Designing a nanobody against a phosphoglycerate mutase

The surface this nanobody covered was a patchwork of short helices and loops, with a hydrophobic patch on one side and a mix of charged and polar side chains on the other. It belongs to a 2,3-diphosphoglycerate-dependent phosphoglycerate mutase from Sphingomonadaceae. All structures here were modeled, so every effect on binding is a prediction rather than a measurement.

Target sequence: MIDMNDTEQHLKARERWPSVLWLIRHGQSAGNVARDMAMAAGDLRIALDHRDVDVPLSGLGREQARALGHWFASGEEGGRPEIVLASPYARAVQTAELFREAGGCSPALRICVDERLREKEFGILDGLTTLGIREFQPEQADFRKVLGKFYHRPPGGESWVDVIFRLRALLDTVSLHYAGKRVMIVAHQVVVLCLRYIIEHMTEADILAIDREGDIANCAITQYRLERGGPGDGELVLERFNVVAPMIREGTPATREPDQMVAARG

Starting nanobody: QVQLQESGGGLVQPGGSLRLSCAASGSISSFIDMGWYRQPPGKQREWVATIFNFGAIQYADSVKGRFAISRDNAKNTVYLQMNDLKPEDTAVYYCNAMRSFRESWGQGTQVTVSS

The two are predicted to dock like this:
Amino acid sequence: MIDMNDTEQHLKARERWPSVLWLIRHGQSAGNVARDMAMAAGDLRIALDHRDVDVPLSGLGREQARALGHWFASGEEGGRPEIVLASPYARAVQTAELFREAGGCSPALRICVDERLREKEFGILDGLTTLGIREFQPEQADFRKVLGKFYHRPPGGESWVDVIFRLRALLDTVSLHYAGKRVMIVAHQVVVLCLRYIIEHMTEADILAIDREGDIANCAITQYRLERGGPGDGELVLERFNVVAPMIREGTPATREPDQMVAARG
Amino acid sequence: QVQLQESGGGLVQPGGSLRLSCAASGSISSFIDMGWYRQPPGKQREWVATIFNFGAIQYADSVKGRFAISRDNAKNTVYLQMNDLKPEDTAVYYCNAMRSFRESWGQGTQVTVSS
């Protein structure tokens, strides 16, 4: 008689995850620069006429993406990605494209756009600075104090929980189609943090503590490796978080744009 | 399609100055940024400076304080004033402009700093 419990455990422990997963925050964007300028000037609104989805990389951001490509081409990561998933946002797609070009990857390496990787939506808070939110949307500022960053959902926007929900679906797709592959995801600060929350089985308090310690640098590498042989065979384990070595080696300035504020994302 | 044409390159002694120009063939109002890159001999192209349509300016650390980027929207032209030039500034300088998903590049102009 076959032991159904042993077979079931063996199937569950079988390869369901990438062998390596790289999470990349997009390079510095024109939106990051505009937000910093508006905040420093004490402005209520961010002076940018583009939809956030259409906001491209800055000149420096393009250089950061190239530095990332050169880093992978040098062999420092032990191989190039076989699969690249990107947010549909211009800054993420451009980061992936410049990485592919500078990394000496095949032009045939497909960059798979997935809308589930899009930036957290800010709804009626979009385009406002911290001061602008207090001036134009004071009730939302009050709700955020009560509900916290994790649960507050601005009208027309998302909470972190909403982002987590769509990212669980994204990871299910990854587990179904890209087991054993080297996978790169190019997306946004909140997306990287919410993926950490899911993969590492965190609490709200755990991930908010990480968020408070600092912003994820533009083009920073967060890396997981598949580990086997433990009680929970076949799980992704964090090896590195928020690594800027590609920029440091190339002498390209590393930048950090705050992303947990109620101001527009960049 | 907007075309970018650089001018103003040449040979200059260390400590000298040059002003580069980048003329666009059409309206530049749709570009979120314009800027300059350079490719030193035998090296990768590197970013130099960016000017945004909302007024912000950024410089690479290696040129900060020596170079000044400016923009004349009426003439559809971006300038790079390069002062206190050093031999390591020797490169082909390229003008660049960015729209949502599309970069536009000029053909480049040679700057040589040599004693």

Residues are numbered sequentially along each chain, with no antibody numbering scheme. At the start, the binder's I32, F52 and F54 lay against the target's hydrophobic patch around A30, V33 and L48, while its D33 and E103 formed salt bridges with target R62. Each round edited the best design so far, the incumbent, and was compared with it.

Round 1. The first edit was S100→A in CDR3, where the serine only grazed target H50, D54, P56 and Q94. Predicted affinity stayed about level, and the starting design remained the incumbent. The alanine made a backbone hydrogen bond to target Q94. Since the serine had been so loosely engaged, its hydroxyl was probably contributing little.

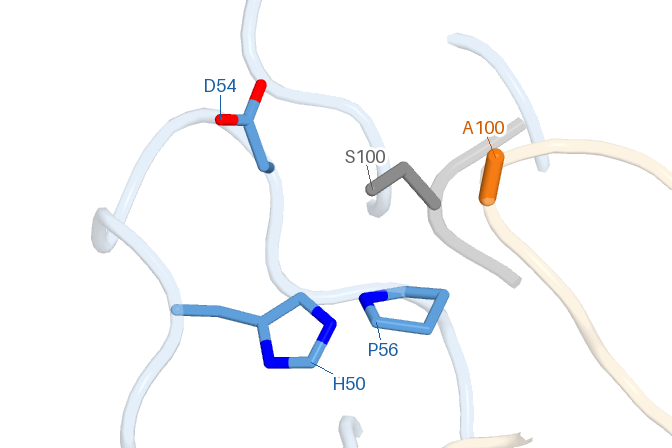
S100→A near target H50, D54 and P56, with the old side chain in gray, the new one in orange and target residues in blue. Dashes in these pictures mark polar contacts in a single prediction; the text follows the consensus of the predictions, so the two can differ.

Round 2. I32→R changed a CDR1 residue that nestled against target A30, L48, H50 and P56. The calculation strongly disfavored it. No reliable bound arrangement emerged, so there were no new contacts to inspect. A long, charged arginine was probably a poor fit for this largely nonpolar spot.

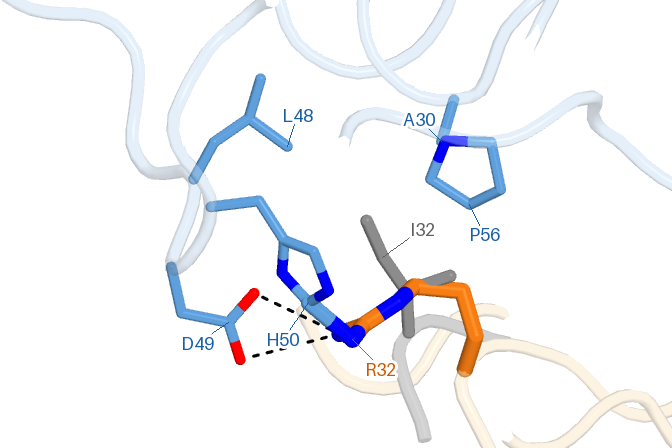
I32→R beside target A30, L48, D49, H50 and P56.

Round 3. In CDR2, F52→L replaced a ring that rested on target A30, V33 and S58. This variant was expected to be a much weaker binder. Leucine kept A30 and V33 but missed S58. The binder's I32 also lost A30 and H50, and its M98 lost P56, despite gains elsewhere that included hydrogen bonds to target G59 and E63. The smaller side chain may have let the binder settle differently, loosening the packing nearby.

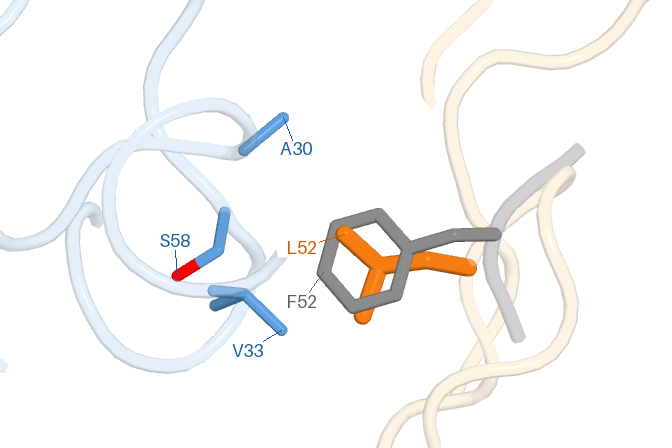
F52→L with target A30, V33 and S58.

Round 4. F52→W put a larger aromatic in place of the same phenylalanine, over target A30, V33 and S58. Predicted affinity fell steeply, and the complex could not be modeled with confidence. The space may have been too tight for tryptophan's double ring.

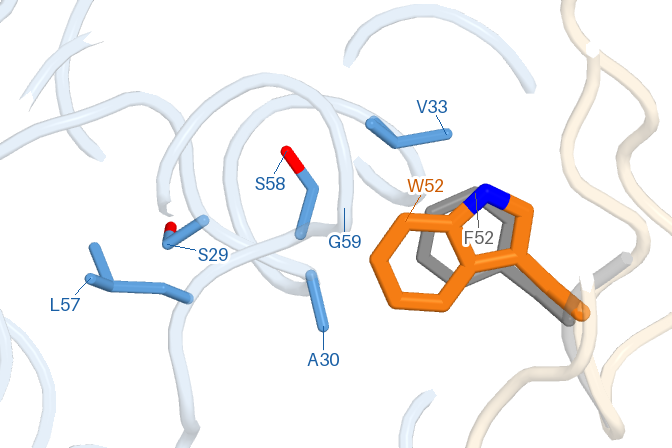
F52→W among target S29, A30, V33, L57, S58 and G59.

Round 5. I32→V, F52→L and S100→D came together. The isoleucine had touched target A30, L48, H50 and P56, the phenylalanine A30, V33 and S58, and the serine very little. The calculation had no real preference, so the incumbent stayed. Valine held only P56, leucine again held A30 and V33, and aspartate found no lasting partner. The binder's W47 and Q58 picked up target P253 and L60, while its F54 lost L48. The contacts do not explain why F52→L was tolerated here, but its cost evidently depended on the accompanying residues.

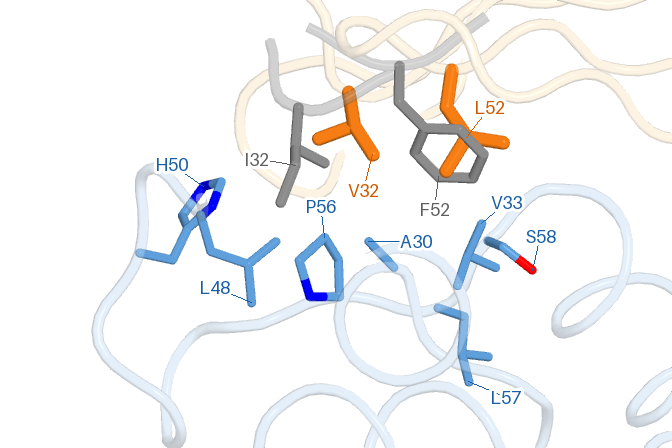
I32→V and F52→L with target A30, V33, L48, H50, P56 and S58.

Round 6. This round combined S30→Y and I32→L in CDR1 with A56→L in CDR2. The serine had no consistent contact, the isoleucine sat in its niche by target L48 and P56, and the alanine brushed target V33 and M37. The result was expected to be a far weaker binder, and its placement on the target was uncertain. Added bulk at positions 30 and 56 or altered branching at 32 could have been responsible, but none was tested alone.

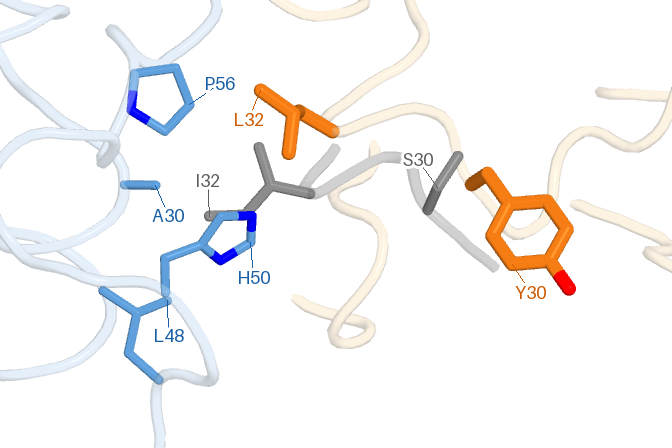
I32→L and S30→Y near target A30, L48, H50 and P56.

Round 7. F54→M changed the CDR2 ring that spread across target V33, A34, M37 and L48. Predicted affinity dropped sharply. Methionine reached only A34, and the binder's I32 slipped off A30 and H50, although its F101 gained Q94. A thin, flexible chain apparently could not cover the patch as a broad ring did, even though both are hydrophobic.

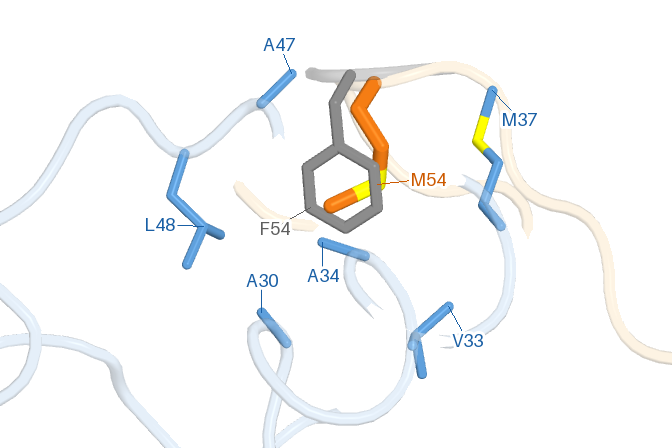
F54→M against target A30, V33, A34, M37, A47 and L48.

Round 8. S100→H returned to the serine at the fringe of target H50, D54, P56 and Q94. The calculation favored this edit, and the variant became the incumbent. Yet histidine made no persistent contact with the target. The only new feature was the binder's R45 approaching target R66, a pairing of like charges that would normally be unhelpful. The contacts leave this gain unexplained.

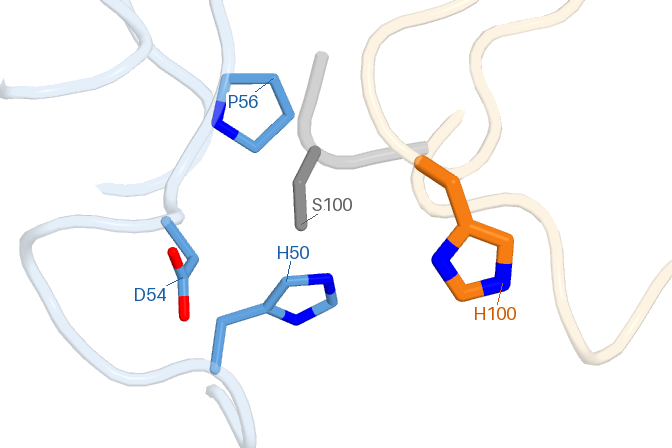
S100→H near target H50, D54 and P56.

Round 9. Q58→E altered a CDR2 glutamine that leaned on target V33. The variant was heavily disfavored by the calculation. Glutamate still touched V33, while the binder's F54 lost a contact with A30. Because the two side chains are nearly the same shape, the likely problem was the negative charge, which would be costly to shield from water beside a valine.

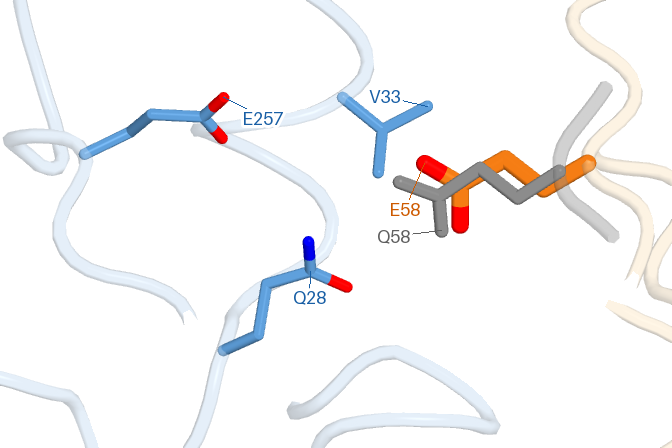
Q58→E with target Q28, V33 and E257.

Round 10. The next edits were D33→Q in CDR1 and M98→Q and H100→A in CDR3. The aspartate had formed a salt bridge with target R62 and a hydrogen bond to the G59 backbone, the methionine had lain against P56 and R62, and the histidine had no stable partner. Predicted affinity rose, and all three edits passed into the new incumbent. The binder's Q33 now bonded to the target's L57 backbone, Q98 kept P56, and A100 rested against target D54. Its N53 and W47 gained hydrogen bonds to target D49 and E63, and its F54 reached A47. Its Y37 and N96 lost hydrogen bonds, but the R45 approach to R66 also disappeared. The rearranged polar network may have been worth more than the lost salt bridge, though no single edit can take the credit.

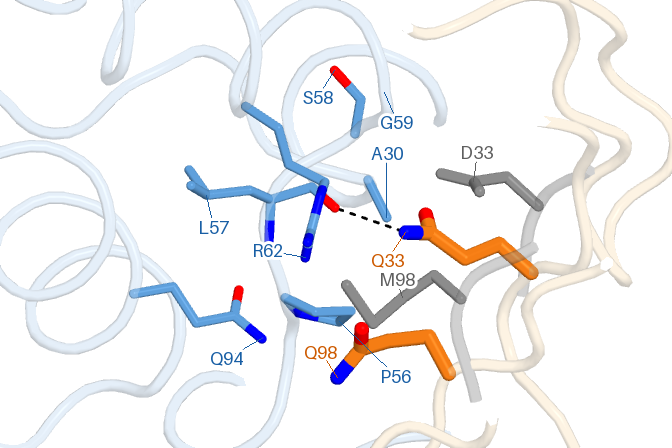
D33→Q and M98→Q among target A30, P56, L57, S58, G59, R62 and Q94.

Round 11. F52→D swapped the ring on target A30, V33 and S58 for a short acid. Predicted affinity plunged, and the modeling produced no trustworthy complex. Aspartate presumably gave up the hydrophobic packing while bringing a charge into a spot with nothing to balance it.

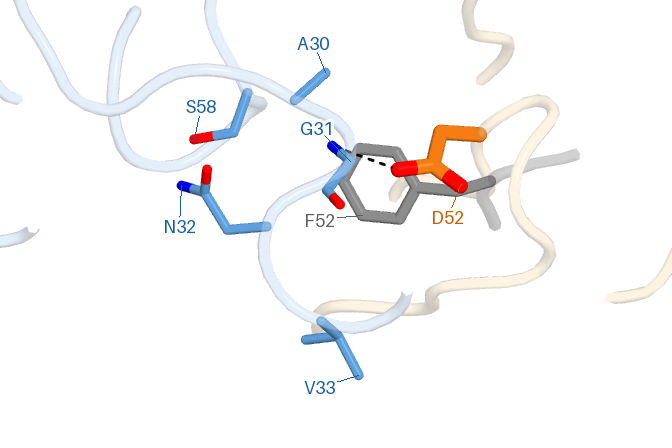
F52→D beside target A30, G31, N32, V33 and S58.

Round 12. N53→W replaced the CDR2 asparagine that hydrogen-bonded to target D49. This design was expected to be a weaker binder. Tryptophan lay across target A30, A47, D49 and H50, but the hydrogen bond was gone, the binder's I32 lost A30 and L48, and its F54 lost A47. The large ring seems to have taken surface from its neighbors, so its own contacts brought no net benefit.

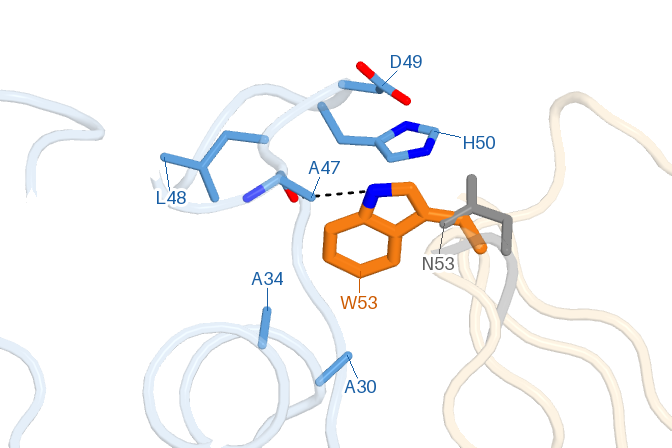
N53→W with target A30, A34, A47, L48, D49 and H50.

Round 13. F52→L was tried on the current incumbent, where the ring still touched target A30, V33 and S58. The calculation disfavored it by a wide margin. Leucine again missed S58, and the binder's F54 came away from V33, although its Y37 gained a hydrogen bond to R62. As in round 3, the phenylalanine appeared to support neighboring contacts, with the combination in round 5 the only setting that tolerated leucine.

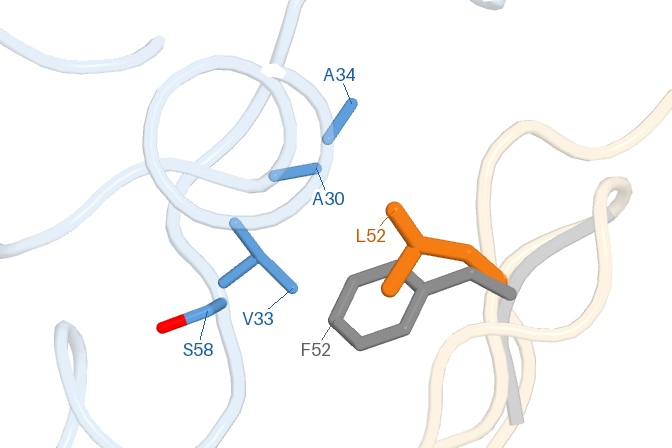
F52→L near target A30, V33, A34 and S58.

Round 14. F101→R changed a CDR3 ring that sat on target A90 and V93. The variant was expected to be a stronger binder and took over as incumbent. Arginine kept A90, formed a salt bridge with target D54 and donated hydrogen bonds to the backbones of V53 and P88. The binder's Q98 also bonded to R62 and its A100 backbone to H50, while its F54 let go of A47. Arginine probably suited this site because its stem preserved some packing while its charged tip reached an acid and backbone carbonyls that phenylalanine could not use.

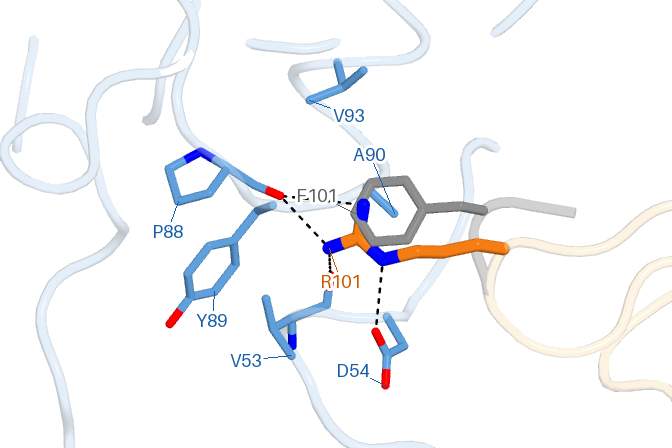
F101→R among target V53, D54, P88, Y89, A90 and V93.

Round 15. S30→D, F54→D and R99→D placed an aspartate in each CDR. The serine and arginine had only skimmed target H50, whereas the phenylalanine covered V33, A34, M37 and L48. Predicted affinity fell a long way. The binder's D30 still skimmed H50 and its D99 hydrogen-bonded to it, but the aspartate at position 54 touched only M37. The hydrogen bonds from binder N53, Q98 and A100 were lost. Removing the ring was a plausible cause, given round 7, though the added negative charge near target D49 and D54 may also have mattered.

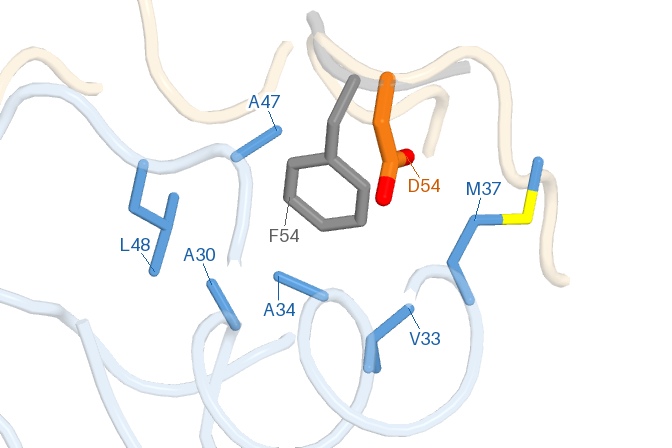
F54→D against target A30, V33, A34, M37, A47 and L48.

The best design overall came from round 14 and differed from the start by D33→Q, M98→Q, S100→A and F101→R. It was expected to be a much stronger binder than the starting nanobody, and its interface was modeled with confidence.

Final nanobody: QVQLQESGGGLVQPGGSLRLSCAASGSISSFIQMGWYRQPPGKQREWVATIFNFGAIQYADSVKGRFAISRDNAKNTVYLQMNDLKPEDTAVYYCNAQRARRESWGQGTQVTVSS

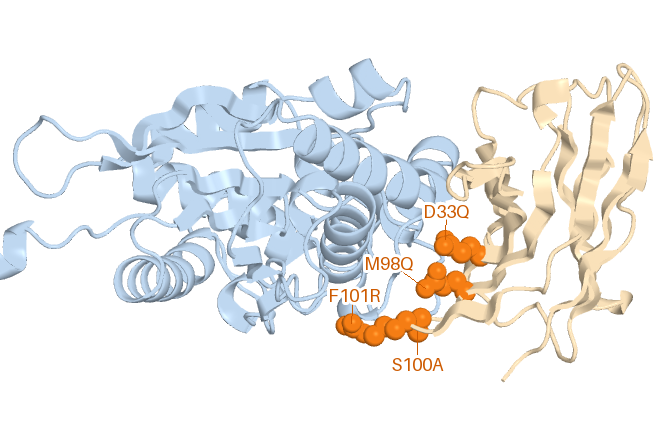
The final complex, with the target in pale blue, the binder in pale orange and the side chains that differ from the start as orange spheres.

On the target's hydrophobic patch, the predictions favored keeping the binder's I32, F52 and F54: a branched aliphatic chain by L48 and P56, a phenylalanine over A30, V33 and S58, and another across V33, A34, M37 and L48. Close by, they preferred a small polar residue at binder position 53 facing target D49, and a neutral glutamine at 58 beside target V33.

On the polar side, they favored arginine at binder position 101, paired with target D54 and nearby backbone carbonyls. Glutamines at 33 and 98 were favored as part of a combination, while position 100 accepted several side chains. The binder's Y37 and E103 at target R62 and its W47 over G59, L60 and E63 completed the interface, though they were never varied. The calculations argued against putting charge on the hydrophobic patch, crowding it with tryptophan, or shrinking either phenylalanine on its own.